# Shaping a minibinder for an NYN domain-containing protein

The target, an NYN domain-containing protein from the Terrabacteria group (possibly a single domain of it): MPRYNNFAFIDSQNLNLAIRDQGWMLDFARFRIYLRDKYSIQQAFLFIGYVPENHSLYTNLQKQGYIVVFKPTLQLPAGRVKGNVDAELVLHTMIEYPNYDKALIVTGDGDFYCLVEYLIKEDKLLHLMIPQ

The starting binder, 86 residues long: GEEEKEKYFESEIVLVERLVESMKNLDTPEDLLKLIIRIIPEYLELNEKFVKKVRRIFKENMGDSILKIFDEVKEEVKKEVEEAEQ

This is the structural model for those sequences.
């Protein structure tokens, strides 16, 4: 069995119904196991907006094996921040760059071309997942 | 408000510090700098205090040679944003 140290970086904004649907909590647990079994994901970073009423959701995600990274929930000054491009995901992917073999990126819109192209160039992209 | 915006920018500065620490041991720091600057253009255009802090962090950790690349990429991103808004 190959021993790979791969990380996943997951933008939950485009998975965006988990709070309203209790079935998403089961889907996240199954998804974490899927990532481990199919892609050898050792650490899975999940980028999600912080809503104080949802602390049990965040606790359950952590118990399921995600490293939860909170995105700002405030409007940025110019209002021109691309809503589907998450700077936190890109920064953390690059902060962790020395620590993983390959990265699996989960994003709903594919607007991460610069990051994806760089990871492909450096042979550090495992897979790009675009959920529907 | 203004206090919440300042806290947001301060938290992003911490991430930039961590990124620069991660980058200084890599073989191709210039390519990684170009990637980071192109992805987060609002940090470079929206808050001059933020831009000055980020530039100083790169200078202090990677030397003066990286600043030419920083300034070139910042200008390129500025032009791209202006063209997209027309």
């Amino acid at each position: 069995m190959p021993r790979y140290n791969n990380f996943a970086f997951i933008d939950s904004q485009n998975l965006n119904l988990a709070i309203r649907d209790q079935g998403w909590m089961l889907d996240f647990a199954r998804f974490r196991i899927y990532l481990r079994d199919k892609y050898s994901i050792q650490q899975a970073f999940l980028f999600i907006g912080y809503v104080p009423e949802n602390h049990s959701l965040y606790t359950n995600l952590q118990k399921q094996g995600y490293i939860v990274v909170f995105k700002p929930t405030l409007q940025l000054p110019a209002g021109r921040v691309k809503g589907n491009v998450d700077a936190e995901l890109v920064l953390h992917t690059m902060i962790e760059y020395p620590n993983y073999d390959k990265a699996l990126i989960v994003t709903g819109d594919g607007d991460f071309y610069c990051l994806v192209e760089y990871l492909i160039k450096e042979d550090k992209l495992l897979h790009l997942m675009i959920p529907q | 408000g203004e206090e919440e915006k300042e806290k947001y920018f301060e938290s992003e500065i911490v991430l930039v510090e961590r990124l620069v620490e991660s980058m200084k041991n890599l073989d191709t720091p210039e390519d990684l700098l170009k990637l980071i600057i192109r992805i987060i253009p609002e940090y470079l255009e929206l808050n001059e205090k933020f831009v000055k802090k980020v530039r100083r962090i790169f200078k202090e950790n990677m030397g003066d040679s990286i600043l030419k690349i920083f300034d070139e990429v910042k200008e390129e991103v500025k032009k791209e944003v202006e063209e997209a808004e027309q």

The site spans target helices bearing Ala87 to Pro98 and Cys114 to Tyr118, plus loop residues from Pro72 to Val85. All structures and outcomes here come from comparing computer predictions, not from measurements.

## 1. V16I/L26I/M62L

Binder Val16 sits in helix 1, Leu26 in a loop and Met62 in helix 3. Their contacts are unknown, since the starting design cannot be placed reliably. Might the V16I/L26I/M62L variant be expected to bind more poorly?

No; it is predicted to bind far better and becomes the current lead. Ile26 rests against target Tyr97, while Ile16 and Leu62 make no lasting contact and may act through the binder's fold. No single replacement can take the credit.

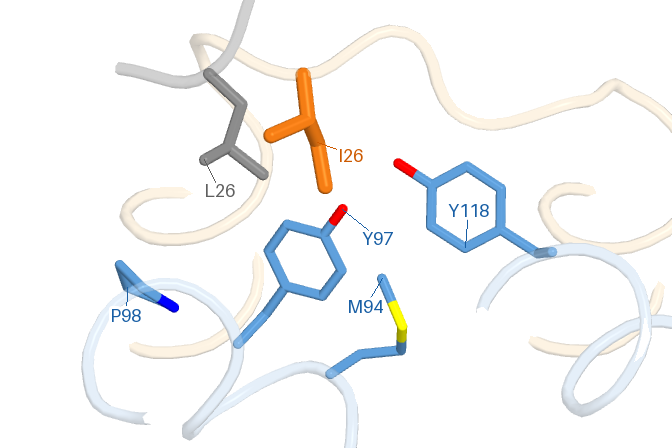
L26I near target Met94, Tyr97, Pro98 and Tyr118, with the old side chain gray, the new one orange and target residues blue. Only one of the repeated predictions is pictured each time, with dashes for its possible hydrogen bonds; only those that persist from model to model count as bonds in the text.

## 2. I26Y/D27L/Y43L

In the binder's loop, Ile26 meets target Tyr97 and Asp27 grazes Tyr118. In helix 2, Tyr43 lies against target Pro72, Ala87 and Glu88, hydrogen-bonding to the last. Is I26Y/D27L/Y43L likely to strengthen binding?

No, predicted binding is far weaker, and the current lead stays. No dependable placement emerges, perhaps because both ends of the interface are disturbed at once.

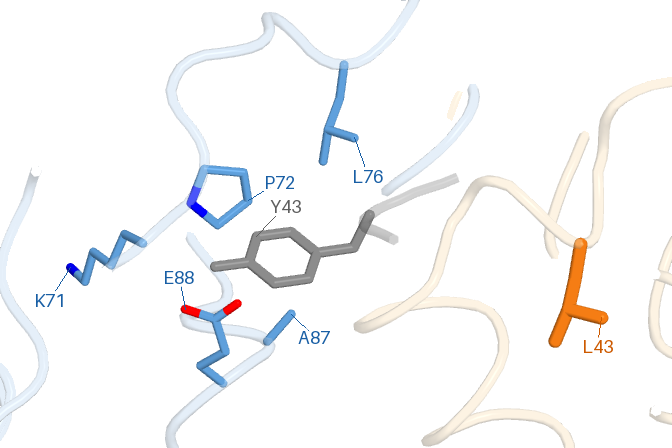
Y43L, overlaid on the earlier pose, near target Pro72, Ala87 and Glu88.

## 3. S22F/P29I/I40L

Binder Ser22, in helix 1, hydrogen-bonds to the target's Met94 backbone and touches Ile95 and Pro98. Loop residue Pro29 meets target Tyr118, and Ile40 in helix 2 meets target Leu91. Does S22F/P29I/I40L help or harm binding?

It harms predicted binding greatly and is dropped. The binder has no convincing position; phenylalanine may be too bulky for serine's place, though the other replacements could contribute.

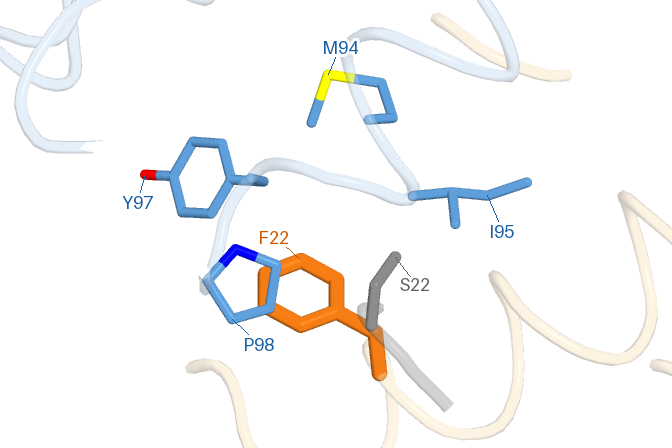
S22F beside target Met94, Ile95, Tyr97 and Pro98.

## 4. L19M/L44F/E45R

Binder Leu19, in helix 1, contacts target Met94 and Ile95. Leu44 in helix 2 brushes target Glu88 and Leu91, and loop residue Glu45 meets target Leu74. Is the L19M/L44F/E45R variant a weaker or stronger partner?

Apparently neither, as modelled, so the current lead stays. Met19 keeps only target Met94, and Phe44 and Arg45 make no steady contact. The binder shifts, gaining contacts along helix 1 that may offset lost ones with target Glu96, Tyr97 and Tyr118.

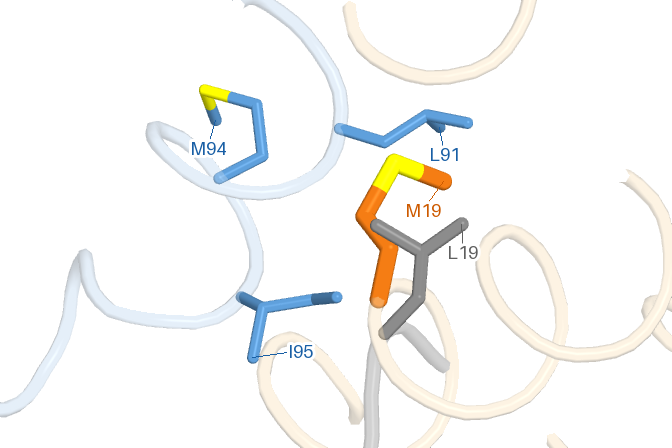
L19M beside target Leu91, Met94 and Ile95.

## 5. E42Q

Binder Glu42, in helix 2, leans on target Arg80. Following E42Q, how does the binder compare with the current lead?

It is predicted to bind comparably and is not kept. Gln42 skims target Ala78 and Gly79. Binder Tyr8 gains target Leu76, while binder Tyr43 leaves Pro72 and Ala87. The charge at position 42 seems dispensable in this design.

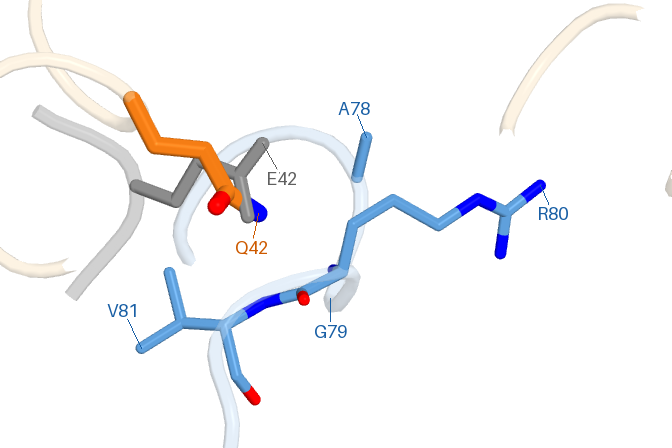
E42Q near target Ala78, Gly79, Arg80 and Val81, with the old binder overlaid on the new pose.

## 6. L19F/I39M/E45W

Binder Ile39, in helix 2, nestles against target Ala87, Val90 and Leu91. Leu19 touches target Met94 and Ile95, and Glu45 touches target Leu74. If you tried L19F/I39M/E45W, what would you anticipate?

A large decline is predicted, and the variant is dropped. Phe19 trades target Ile95 for Leu91, which binder Met39 and Ile40 both lose, and Trp45 finds no steady partner. The new side chains may fit this hydrophobic surface poorly, but their effects cannot be separated.

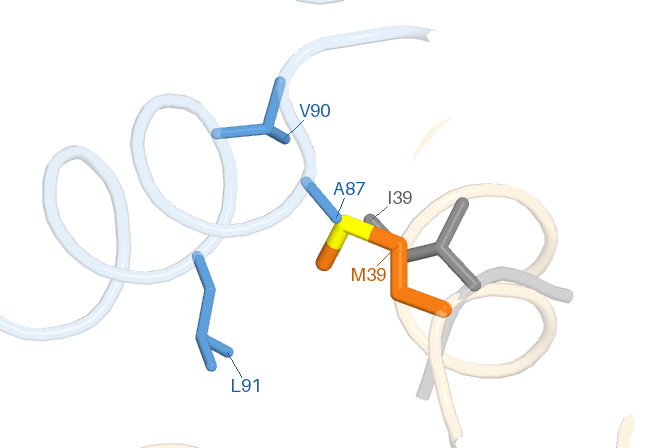
I39M beside target Ala87, Val90 and Leu91.

## 7. R38S

Binder Arg38, in helix 2, hydrogen-bonds to the backbone of target Arg80. Might the R38S variant be expected to bind more poorly?

Yes, poorer binding is expected, so Arg38 stays. Ser38 touches target Cys114 as the binder shifts, and binder Arg18 loses its salt bridge to target Glu96. Serine is probably too short to reach the target's loop.

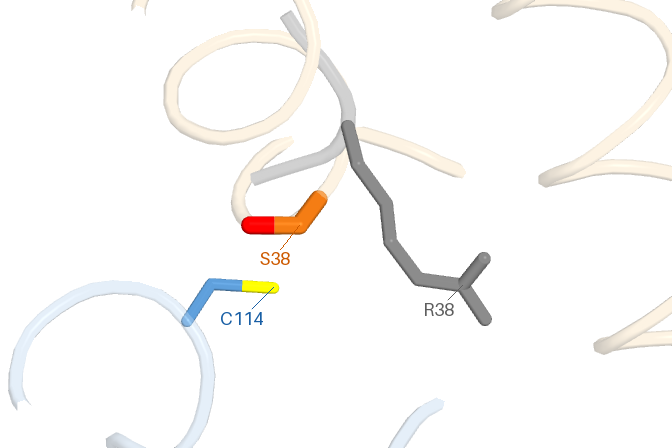
R38S near target Cys114, with the old binder overlaid on the new pose.

## 8. Y43K

Binder Tyr43 touches target Pro72 and Ala87 and hydrogen-bonds to Glu88. Is Y43K likely to strengthen binding?

Yes, stronger binding is predicted, and this variant becomes the current lead. Lys43 forms a salt bridge with target Glu88 and lies against Leu91, which binder Ile40 releases. Lysine plausibly suits this spot because its charged tip pairs with the acid while its hydrocarbon stem covers the leucine.

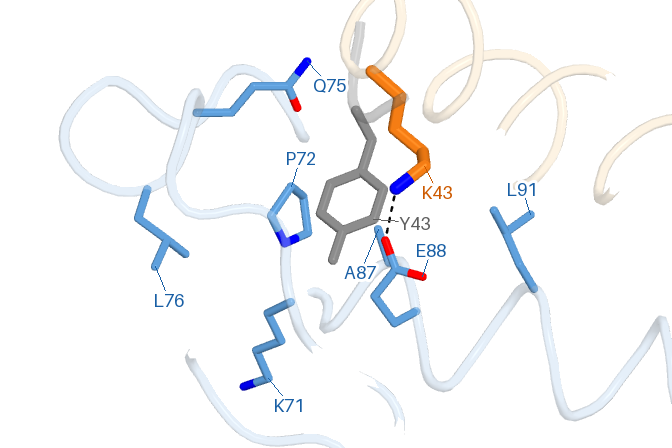
Y43K near target Pro72, Ala87, Glu88 and Leu91.

## 9. S22A

Binder Ser22 hydrogen-bonds to the target's Met94 backbone, beside Ile95 and Pro98. Plainly, does S22A help or harm binding?

Neither, really, in the prediction, and serine stays. Ala22 loses the hydrogen bond but still touches target Ile95 and Pro98, suggesting that small size matters more than the hydroxyl.

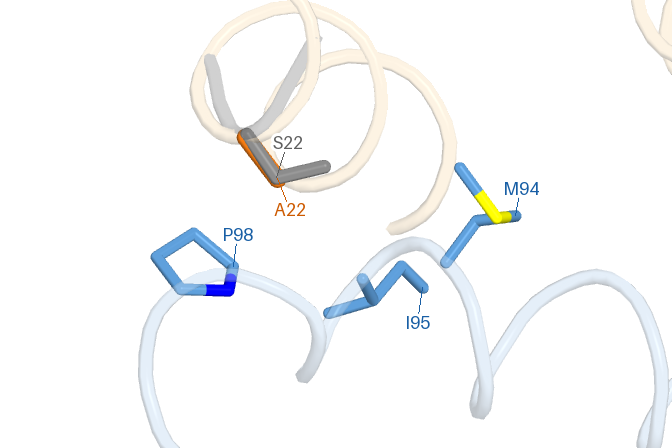
S22A beside target Met94, Ile95 and Pro98.

## 10. E85L

Binder Glu85, in helix 4, has no regular partner on the target. Is the E85L variant a weaker or stronger binder?

Neither, the computation suggests, and it is not kept. Leu85 reaches target Pro77, but this peripheral contact seems to add little.

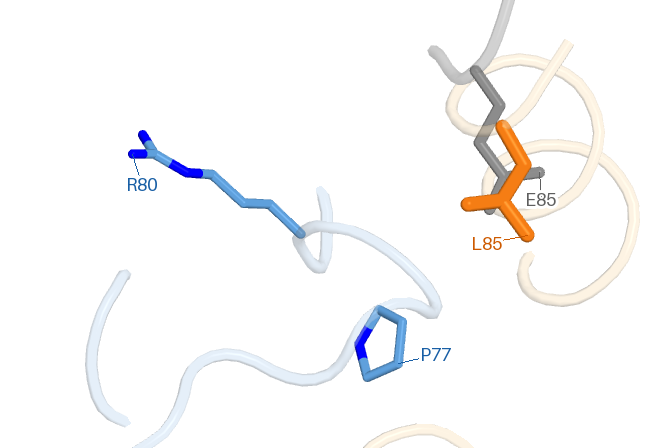
E85L near target Pro77 and Arg80.

## 11. E45M

The binder's loop residue Glu45 now only grazes target Leu74. Following E45M, how does binding compare with the current lead's?

It is predicted to be worse, so Glu45 stays. Met45 makes no lasting contact, the binder shifts, and Lys43 loses target Glu88 and Leu91. A polar residue here may help keep the neighbouring helix in position.

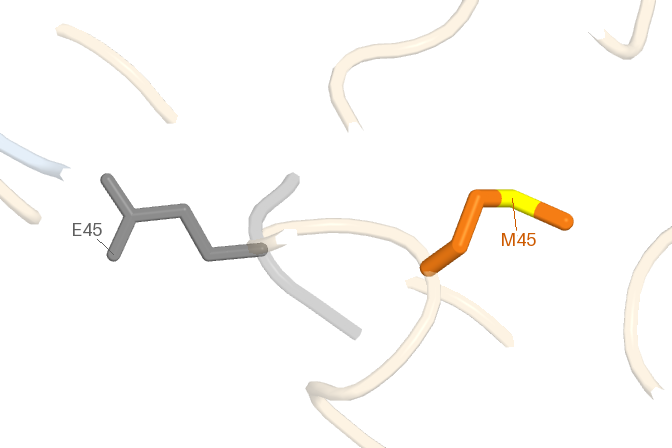
E45M, with the old binder overlaid on the new pose and no target residue near enough to draw.

## 12. L19M

Binder Leu19 rests on target Met94 and Ile95. What would you anticipate from L19M alone?

A decline in predicted binding, so Leu19 stays. Met19 adds target Leu91, but binder Arg18 loses target Ile95 and Glu96, and binder Ser22 loses its hydrogen bond. The longer side chain may unsettle its neighbours. Context seems to matter, since variant 4 carries it without net cost alongside other replacements and Tyr43.

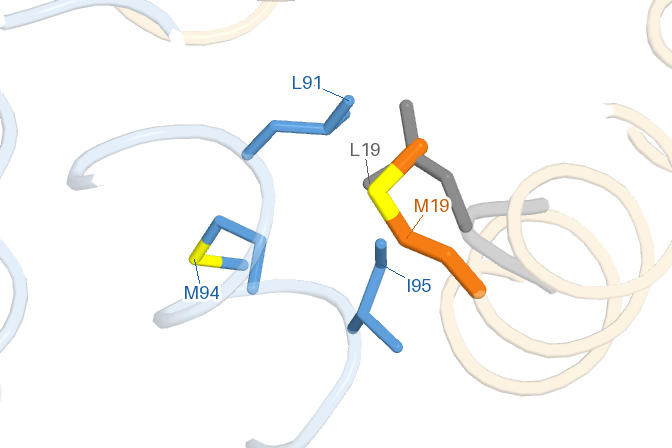
L19M near target Leu91, Met94 and Ile95.

## 13. R18N/L32K/E80D

Binder Arg18, in helix 1, touches target Ile95 and pairs with Glu96. Leu32 in helix 2 sits among target Met94, Cys114, Leu115 and Tyr118, while binder Glu80 in helix 4 brushes target Lys82. Might R18N/L32K/E80D be expected to bind more poorly?

Yes, far poorer binding is expected, and it is dropped. No reliable arrangement remains. Putting a charge in a hydrophobic pocket and removing a salt bridge are both plausible causes.

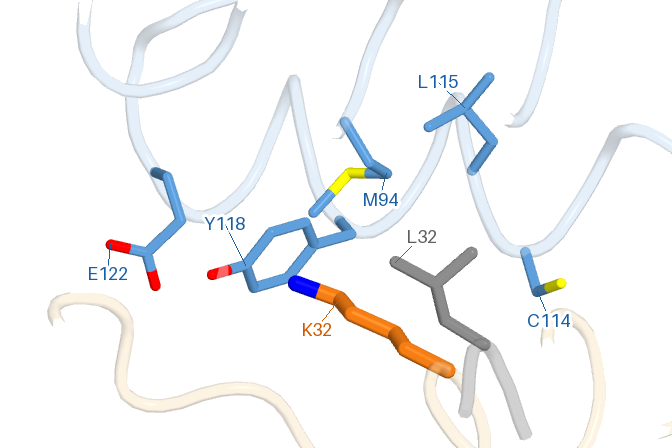
L32K, overlaid on the earlier pose, among target Met94, Cys114, Leu115 and Tyr118.

## 14. R18M/D27E/L32M

Binder Arg18 pairs with target Glu96, Asp27 skims target Tyr118, and Leu32 fills the pocket beside that tyrosine. Is R18M/D27E/L32M likely to strengthen binding?

No, modelled binding weakens sharply, and the current lead stays. The binder cannot be placed with confidence even though position 32 remains hydrophobic. Leucine's shape or arginine's charge may matter, but neither is tested alone.

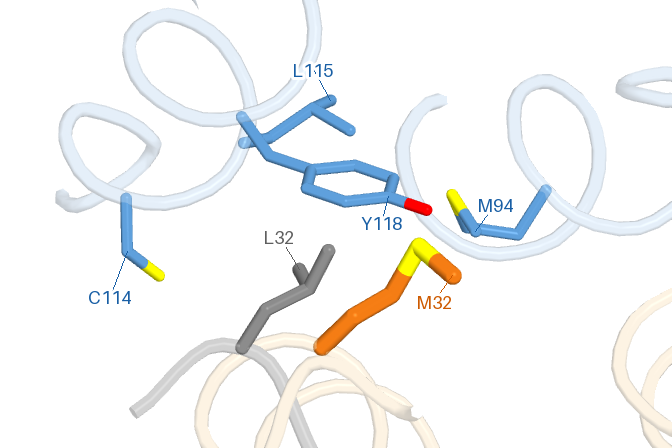
L32M, overlaid on the earlier pose, among target Met94, Cys114, Leu115 and Tyr118.

## 15. T28I

The binder's loop residue Thr28 makes no consistent target contact. Does T28I help or harm binding?

Neither, by prediction, so threonine stays. Ile28 brushes target Met94 and Tyr118 while binder Leu32 loses Met94, possibly an even trade.

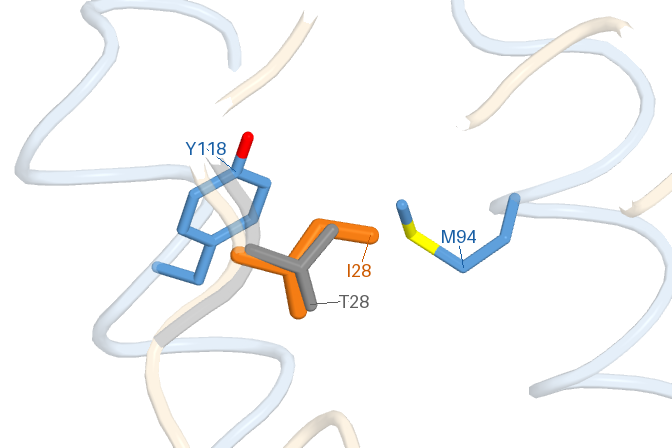
T28I near target Met94 and Tyr118.

## 16. E45Q

Binder Glu45 lightly touches target Leu74. Is the E45Q variant a weaker or stronger partner?

Apparently neither, as computed, and it is not kept. Gln45 rests on target Leu76. Set beside the methionine result, this suggests that polarity matters more here than negative charge.

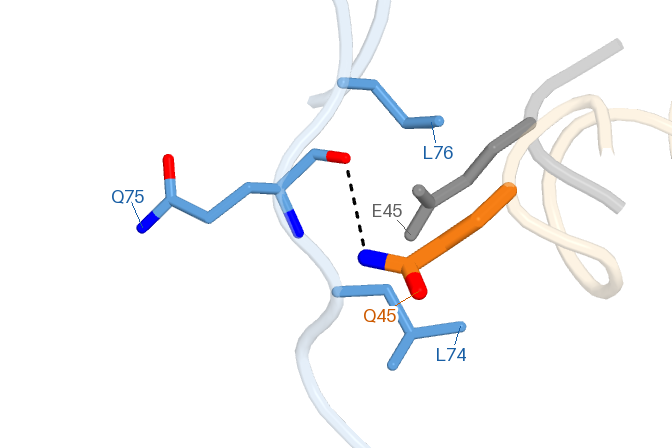
E45Q near target Leu74, Gln75 and Leu76.

## 17. L19Q/E42D/L44I

Binder Leu19 contacts target Met94 and Ile95. Glu42 now hydrogen-bonds to the backbone of target Arg80 and Val81, while binder Leu44 has no steady partner. Following L19Q/E42D/L44I, how does the binder compare with the current lead?

It is predicted to bind far worse and is dropped. No trustworthy placement is found. Glutamine may suit the hydrophobic patch poorly, and aspartate may be too short to reach the loop.

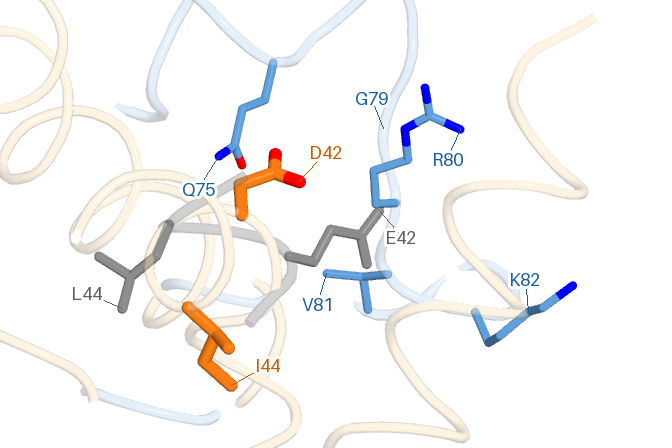
E42D/L44I, overlaid on the earlier pose, near target Gly79, Arg80, Val81 and Lys82.

## What does this target want from a binder?

The best design is variant 8, which carries V16I/L26I/Y43K/M62L. It has a confidently modelled interface and is predicted to bind far better than the start.

Its sequence: GEEEKEKYFESEIVLIERLVESMKNIDTPEDLLKLIIRIIPEKLELNEKFVKKVRRIFKENLGDSILKIFDEVKEEVKKEVEEAEQ

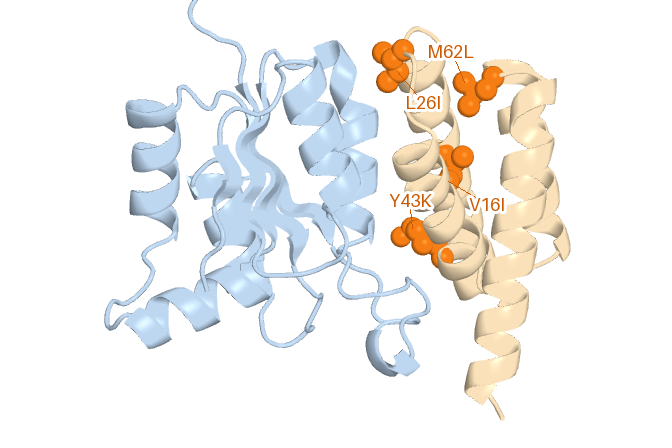
The final complex, with the target pale blue, the binder pale orange and side chains that differ from the start as orange spheres.

The predictions favor an aliphatic core on the binder: Leu19 on target Met94 and Ile95, Leu32 in the pocket by target Tyr118, and Leu35 and Ile39 around target Val90. At the edge, binder Ile26 and Pro29 meet target Tyr97 and Tyr118. Of these binder positions, only 19 is tested alone.

Around that core, they favor lysine at 43 for target Glu88, arginine at 18 for target Glu96, and arginine over serine at 38. Position 22 suits a small residue, while 42 and 45 suit polar ones such as glutamate or glutamine.

They disfavor methionine as a lone replacement at 19 or 45. Less certainly, because the evidence comes from combined replacements, they disfavor bulk at 22 and charged or polar side chains in the core.